Scientist: How does a binder grip a helical surface where greasy side chains lie among lysines, glutamates and small polar groups? It has to cover the former without stranding the latter away from water. Our target is a peptidoglycan binding-like domain-containing protein from Spirochaetota, possibly just one domain of it.

The target sequence: MEKEEILKVQEACNLILNKKLGEDGIWGPKTKEALMELQKEIKVTPDGIYGPKTKNGIGIKISELFLKAESLKAYFTGSSGSSQVSSNINDFM

The starting minibinder, of 93 residues: MDEKLLKKLSKEYDRIVSKEKASKKDYKSLESLIIEFVEGSSPSMDEVEEVHKRMVSIYEKHMDNDALLDNPHDVFMSFFFMFMTAAFAKAAQ

The two are predicted to dock like this:
Amino acid sequence: MEKEEILKVQEACNLILNKKLGEDGIWGPKTKEALMELQKEIKVTPDGIYGPKTKNGIGIKISELFLKAESLKAYFTGSSGSSQVSSNINDFM
Amino acid sequence: MDEKLLKKLSKEYDRIVSKEKASKKDYKSLESLIIEFVEGSSPSMDEVEEVHKRMVSIYEKHMDNDALLDNPHDVFMSFFFMFMTAAFAKAAQ
Repeated sequence: MEKEEILKVQEACNLILNKKLGEDGIWGPKTKEALMELQKEIKVTPDGIYGPKTKNGIGIKISELFLKAESLKAYFTGSSGSSQVSSNINDFM
Repeated sequence: MDEKLLKKLSKEYDRIVSKEKASKKDYKSLESLIIEFVEGSSPSMDEVEEVHKRMVSIYEKHMDNDALLDNPHDVFMSFFFMFMTAAFAKAAQ
């Protein structure tokens, strides 16, 4: 695995599972253990191997979290349960 | 939420996801139904989240069928993008 891939796995585990992995791009036992837990959450084989099915499942899980955040944002910032949804995706780049 | 339009959208999405390769005509059909649903339902962000969960469930039904190659993921991500674009545009009105 490339350093960038390891870093993205660590970031995803921290975001999705509320882990506190070091986001250092270094593969260790804690990173593998967290990946196995993440694989269970996204319903793929929990073998600790970062493959295409795991990558795809993480992306789908992130889309779920994105929409949950948008729903909560609409609730806490709206006066009638309606709010302007952000169309500026560049805010996340 | 318009349950008849949601059922129609879900059936078409499931049909398209279950192919080895969605066609240009398939994506146009899906886009048309997305627009019809969004215009007919004016979904809240909670309802957008519910539709998303349904599409994830349909994806998960097909995700382990290796005969479908990358099609379930490709259709899901295209649906997600088209649906979010339409729903955000409607909410901004």

Colleague: The binder lays helices 3 and 4 over target Ile60, Phe66 and Leu67, with salt bridges to surrounding lysines. All structures and binding effects here are computed rather than measured, and may be mistaken. Each step is compared with the parent, the best design so far.

Scientist: What does Glu49→Val/Ala91→Val do?

Colleague: It performs about the same in silico, so the parent stays. In helix 3, position 49 trades a salt bridge with target Lys68 for nonpolar contact with Leu67, perhaps an even exchange. Position 91, in helix 4, makes no lasting contact either way.

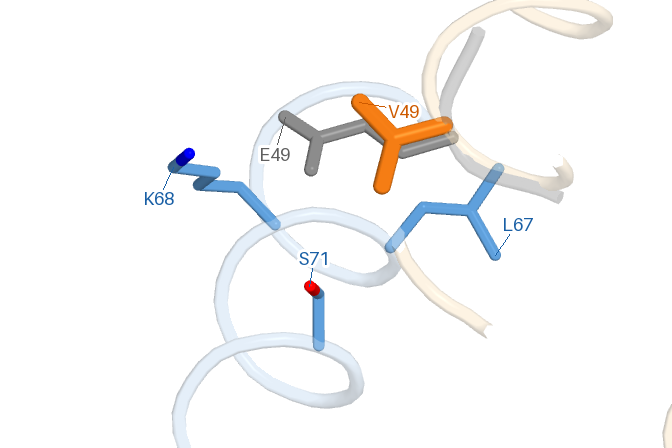
Glu49→Val is shown near target Leu67, Lys68 and Ser71, with the old side chain gray, the new orange and target residues blue. These views use one predicted model apiece and draw its polar contacts as dashes; the text follows the consensus of the predictions, so the two can differ.

Scientist: And His52→Val/Glu60→Lys/Asp66→Trp/Phe76→Ile?

Colleague: The model finds this far less likely to bind and cannot place it reliably. In the parent, His52 hydrogen-bonds to target Ser63, Phe76 covers target Ile60, and the two acids pair with target Lys43 and Lys53. Disturbing any of these could contribute.

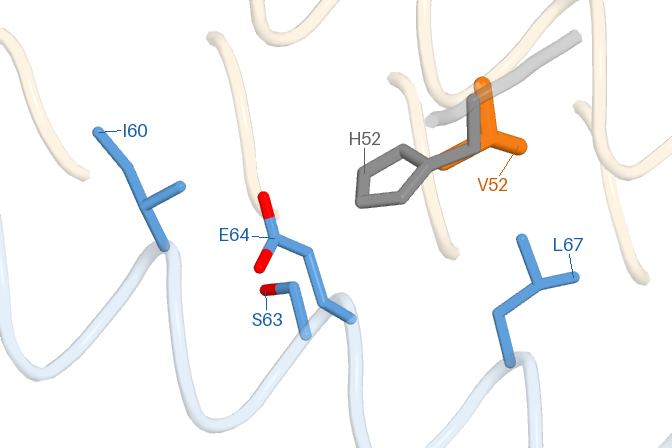
His52→Val is shown with target Ile60, Ser63, Glu64 and Leu67.

Scientist: What about Met45→Leu/Pro72→Ile?

Colleague: This outperforms in silico and becomes the parent. Leu45, in helix 3, keeps target Ser71 but leaves Ala74, while Ile72 only grazes target Asn56. The binder shifts: its Leu69 reaches target Pro52 and Lys53, and its Tyr59 reaches target Asn56, though Asp46 and Glu49 of the binder lose their polar bonds. Removing a proline may regularize helix 4, but neither change is tested alone.

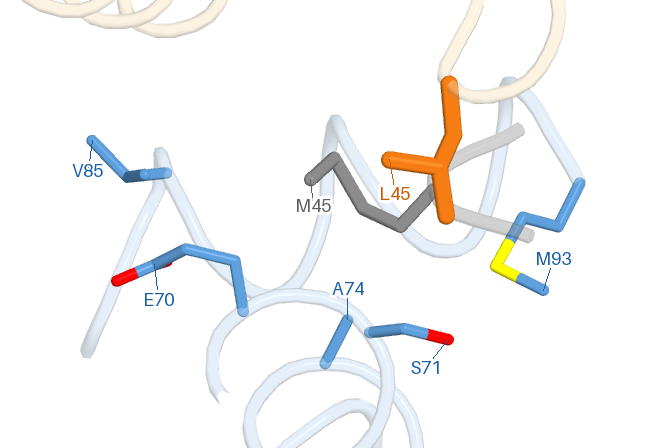
Met45→Leu is shown near target Glu70, Ser71 and Ala74.

Scientist: How does Phe80→Leu/Phe88→Pro fare?

Colleague: It underperforms severely in silico, with no dependable placement. Both parent rings project from helix 4, Phe80 onto target Ser63, Phe66 and Leu67, and Phe88 onto target Phe66, Glu70 and Ile89. Lost aromatic surface could be responsible, as could proline distorting the helix.

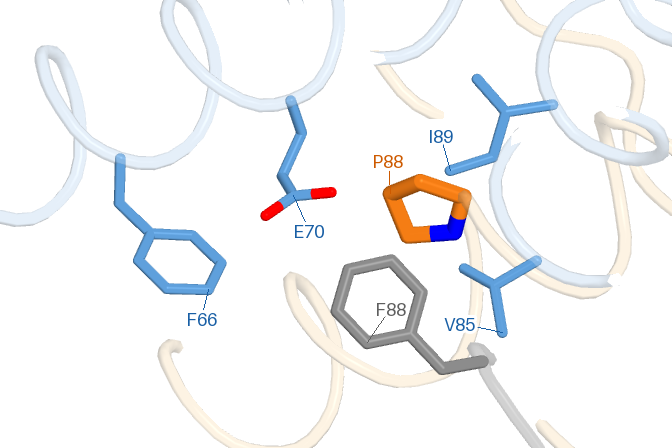
Phe88→Pro is overlaid on the parent's pose near target Phe66, Glu70 and Ile89.

Scientist: And Ile72→Val/Phe80→Leu/Phe88→Gly/Ala91→Gly?

Colleague: Binding is far less likely, by the model, and again no trustworthy arrangement emerges. The same rings are gone, and two glycines may loosen helix 4. Binder positions 72 and 91 have little or no contact to lose.

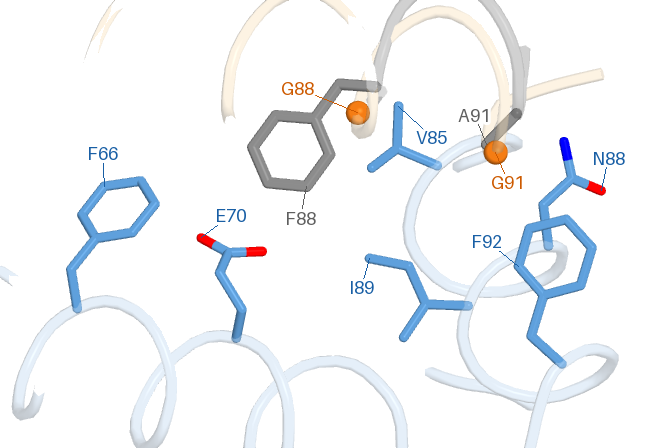
Phe88→Gly/Ala91→Gly is overlaid on the parent's pose near target Phe66, Glu70, Ile89 and Phe92.

Scientist: What happens with Tyr59→Ile?

Colleague: It outperforms the parent in silico and is carried forward. This helix 3 residue gives up target Asn56 but stays against Ile60. As the binder resettles, its His52, Val56 and Met63 gain contact with target Ser63, Ile60 and Asn56 respectively, while its Asp64 loses a salt bridge to target Lys53. The smaller side chain may let the helix seat more snugly.

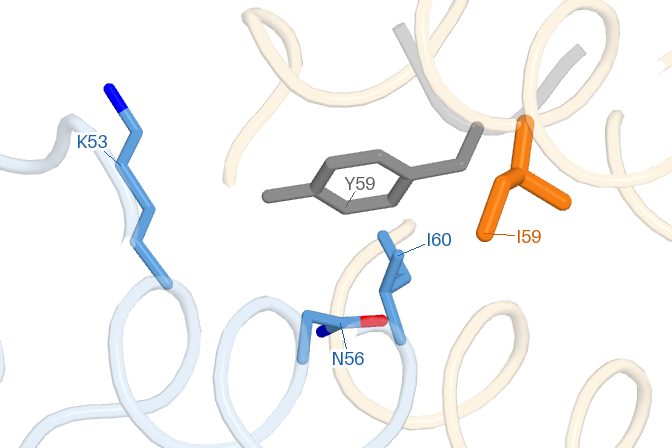
Tyr59→Ile is shown with target Lys53, Asn56 and Ile60.

Scientist: What about Leu45→His/Phe80→Ser?

Colleague: That step underperforms in silico. His45 adds hydrogen bonds to the backbone of target Leu67 and Ser71, but Ser80 abandons target Phe66 and Leu67 and scarcely reaches Ser63. The binder moves, and its His52 loses the hydrogen bond to target Ser63. The new polar bonds may not repay the lost packing.

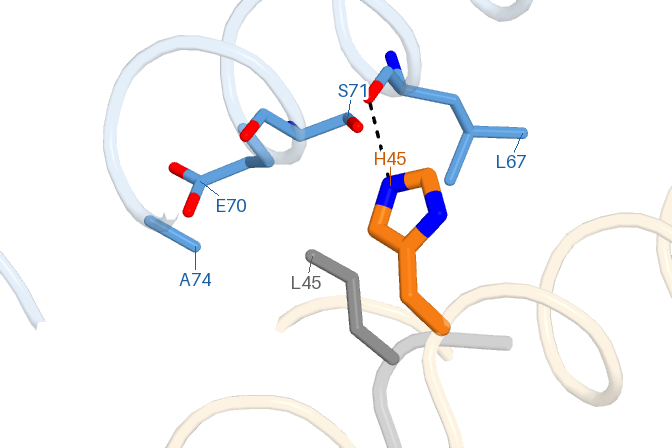
Leu45→His is shown with target Leu67, Glu70, Ser71 and Ala74.

Scientist: And Asp14→Lys?

Colleague: The prediction hardly moves, and the parent stays. This charge reversal lies in helix 1, away from the target.

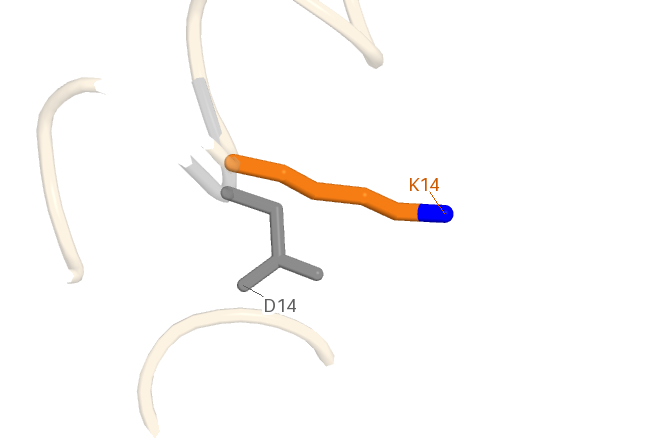
Asp14→Lys is shown, with no target residue close enough to draw.

Scientist: What does Leu68→Ile do?

Colleague: It roughly ties in silico and is not kept. Neither side chain engages the target from this helix 4 position, although a shift brings binder Met63 against target Lys53.

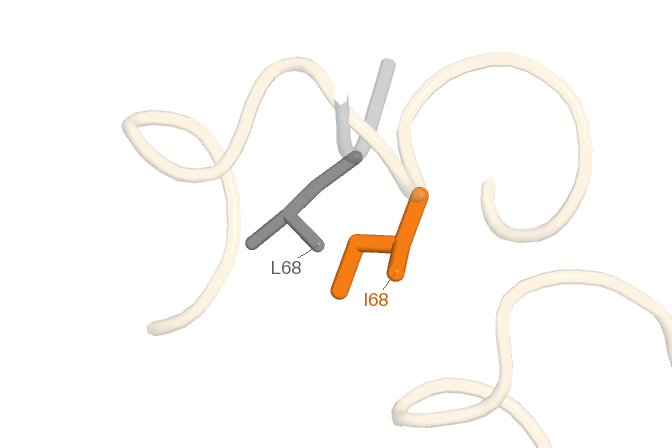
Leu68→Ile is shown, with no target residue nearby.

Scientist: How about Tyr13→Phe/Asp14→Lys/His62→Lys/Phe81→Gly?

Colleague: This is more likely to bind, by the model, and all four changes pass into the parent. These positions, spread over helices 1, 3 and 4, hold no stable target contact before or after, so contacts don't explain the gain. Asp14→Lys alone is neutral, which points to the others or the combination.

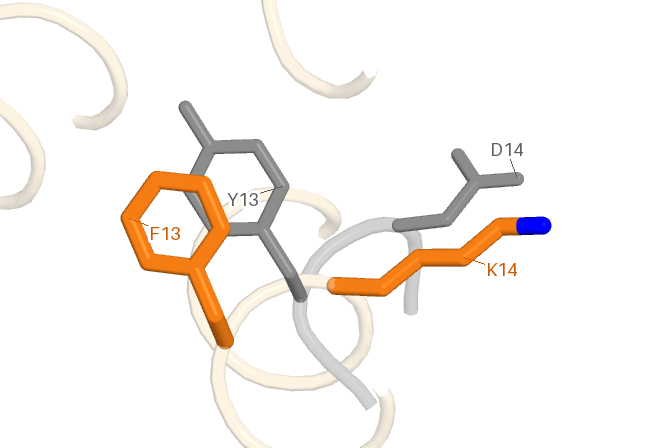
Tyr13→Phe/Asp14→Lys is shown, with no target residue in range.

Scientist: And Leu45→Val?

Colleague: Valine underperforms in silico. It keeps target Ser71 but loses Glu70, suggesting that leucine's extra reach matters. Valine is also generally less comfortable in a helix.

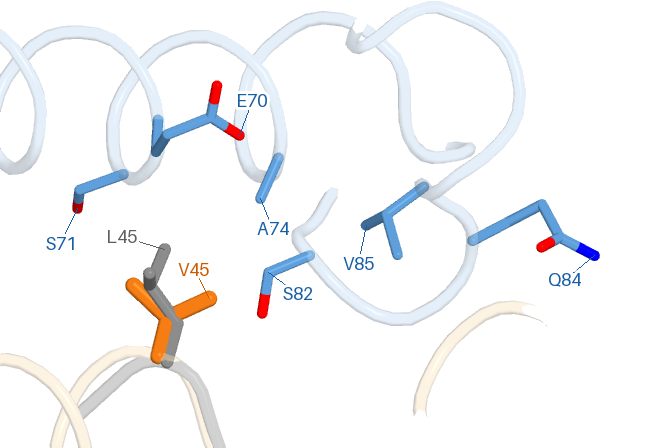
Leu45→Val is shown near target Glu70, Ser71 and Ala74.

Scientist: What comes of Phe88→Leu?

Colleague: It is about as likely to bind, by the model, so phenylalanine stays. Leucine still meets target Phe66 and Glu70, and the lost contact with Ile89 appears dispensable.

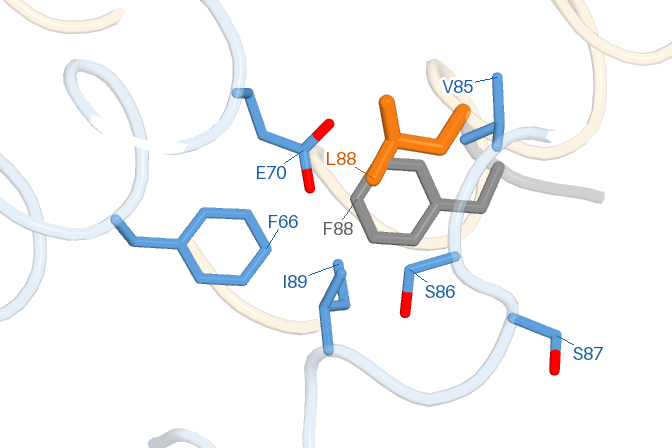
Phe88→Leu is shown near target Phe66, Glu70 and Ile89.

Scientist: And Glu49→Leu?

Colleague: The model makes this less likely to bind. Glutamate only brushes target Leu67 and Ser71, whereas leucine rests against Leu67, so the contacts offer no clear explanation. Valine's similar contact in the earlier paired step brings no predicted gain either.

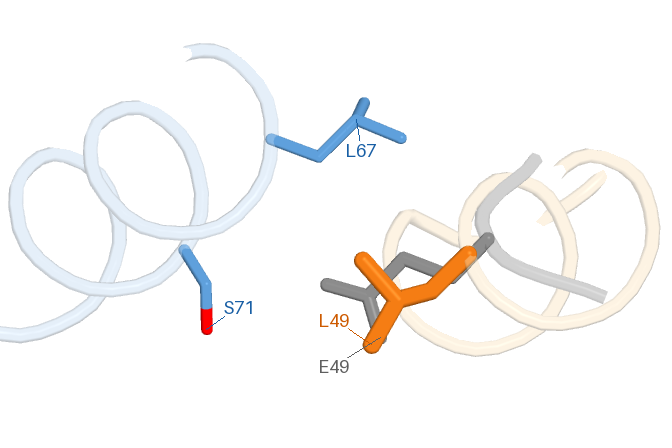
Glu49→Leu is shown with target Leu67 and Ser71.

Scientist: What about Phe88→Tyr?

Colleague: It runs level with the parent in silico and is not adopted. The hydroxyl-bearing ring leaves target Phe66, Glu70 and Ile89 for Met93, so one contact may substitute for the others.

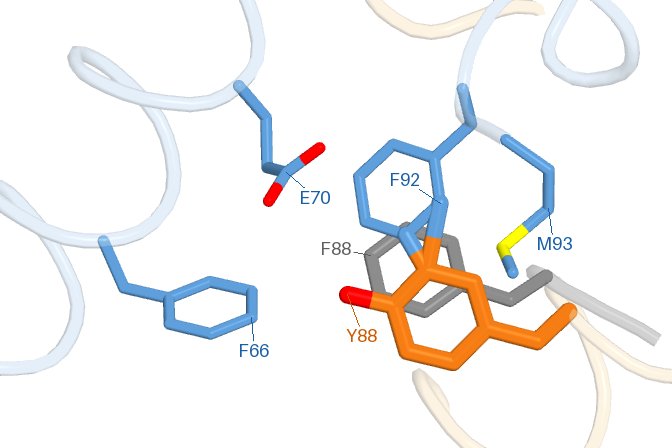
Phe88→Tyr is shown near target Phe66, Glu70 and Met93, with the parent overlaid on the new pose.

Scientist: And Phe88→Met?

Colleague: Predicted binding is again about unchanged, and the parent stays. The flexible methionine only skims target Phe66 and Glu70, which suggests that close packing here is optional.

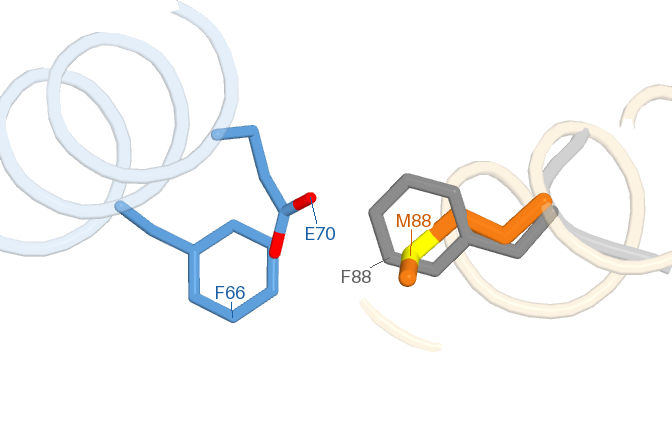
Phe88→Met is shown near target Phe66 and Glu70, with the parent overlaid on the new pose.

Scientist: How does Leu69→Val fare?

Colleague: It underperforms in silico. Early in helix 4, valine still touches target Pro52 and Lys53, but binder positions 69 and 73 both lose backbone hydrogen bonds to target Asn56, and binder Phe76 leaves target Ser63. The gains, including a different His73 bond to that asparagine and a salt bridge from binder Asp66 to target Lys53, apparently fail to compensate.

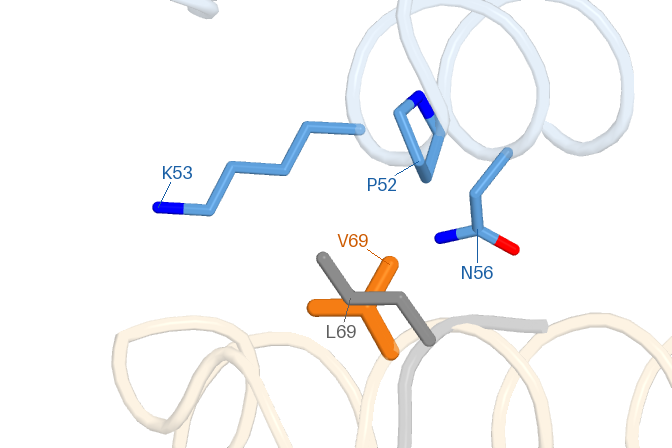
Leu69→Val is shown with target Pro52, Lys53 and Asn56.

Scientist: What does Phe76→Lys do?

Colleague: By the model, it is far less likely to bind. Lysine hydrogen-bonds to target Asn56 and still touches Ile60, but loses Ser63. The binder shifts, and its Ile59, Met77 and Phe80 part from target Ile60, Gly59 and Ser63 respectively. Replacing a central helix 4 ring with a charged chain probably unsettles the packing around it.

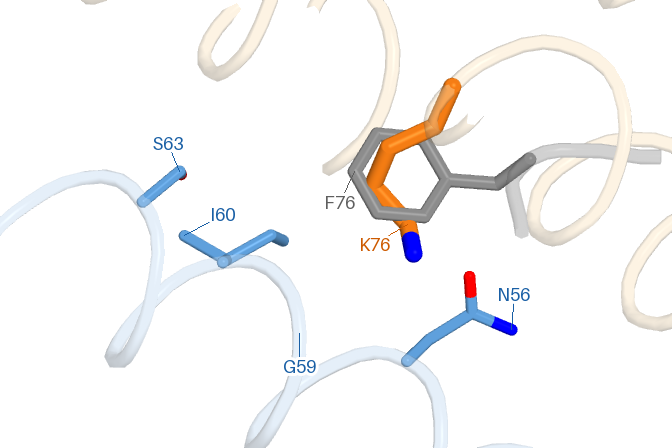
Phe76→Lys is shown with target Asn56, Gly59, Ile60 and Ser63.

Scientist: And Asp70→Asn/Ile72→Leu/Phe80→Leu/Phe88→Val?

Colleague: This underperforms by a wide margin in silico. Binder positions 70 and 72 remain peripheral, but Leu80 retains only target Ser63, Val88 has no lasting contact, and binder Ile59 comes off target Ile60. Shrinking both rings withdraws cover from target Phe66 and Leu67, a plausible cause.

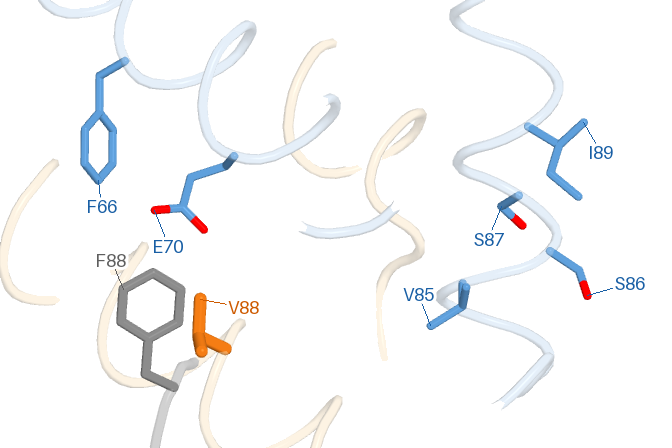
Phe88→Val is shown near target Phe66, Glu70 and Ile89.

Scientist: What about Glu49→Ala/Leu69→Phe/His73→Glu/Phe80→Ser?

Colleague: The model rates it much less likely to bind. Ala49 stays marginal, Phe69 and Glu73 touch target Asn56 without the former backbone hydrogen bonds, and Ser80 disengages. The shifted binder gains polar bonds through its Asp46 and Asp66, but its His52 no longer bonds to target Ser63 and its Ile59 leaves target Ile60. Several losses probably add up.

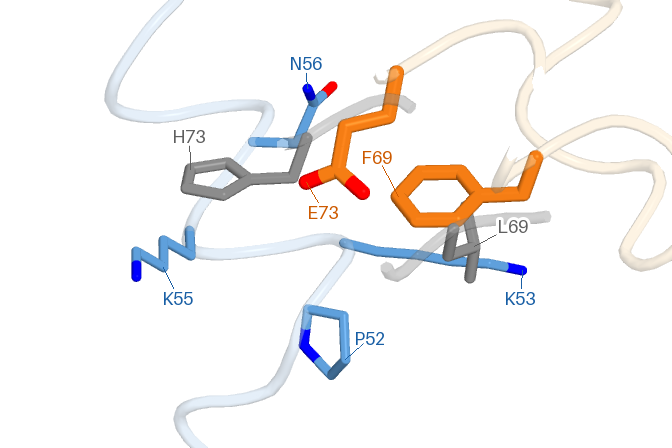
Leu69→Phe/His73→Glu is shown with target Pro52, Lys53, Lys55 and Asn56.

Scientist: Which design comes out best overall?

Colleague: The one carrying Tyr13→Phe/Asp14→Lys/Met45→Leu/Tyr59→Ile/His62→Lys/Pro72→Ile/Phe81→Gly. It far outperforms the start in silico, with a confidently predicted interface.

Its sequence: MDEKLLKKLSKEFKRIVSKEKASKKDYKSLESLIIEFVEGSSPSLDEVEEVHKRMVSIIEKKMDNDALLDNIHDVFMSFFGMFMTAAFAKAAQ

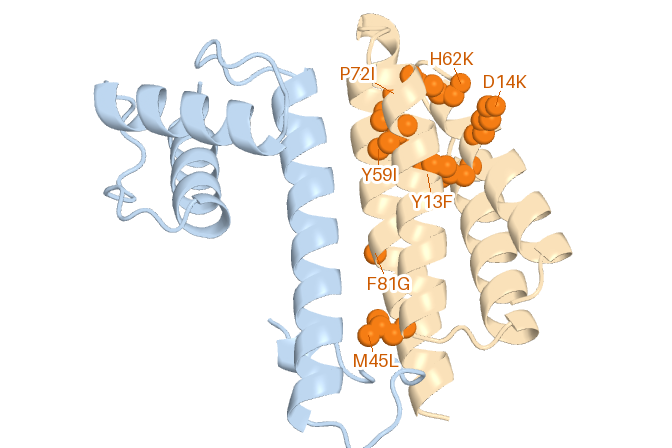
The final complex is shown with the target pale blue, the binder pale orange and side chains that differ from the start as orange spheres.

Scientist: So what does this target want from a binder?

Colleague: The predictions favor a nonpolar face on helices 3 and 4. Binder Val56, Ile59 and Phe76 cover target Ile60, while binder Phe80 and Met84 cover target Phe66 and Leu67. Hydrogen bonds accompany that packing, from binder His52 to target Ser63, and through backbone links between binder positions 69 and 73 and target Asn56.

Single changes in the binder favor isoleucine over tyrosine at 59, leucine over valine at 45 and 69, and phenylalanine strongly over lysine at 76. Every replacement of Phe80 underperforms in silico, though always alongside other changes. Position 88 is more forgiving, accepting leucine, methionine or tyrosine.

The predictions argue against putting charge in the central patch, shrinking the rings at 80 and 88 together, placing leucine at 49, or trading central packing for polar bonds at the rim.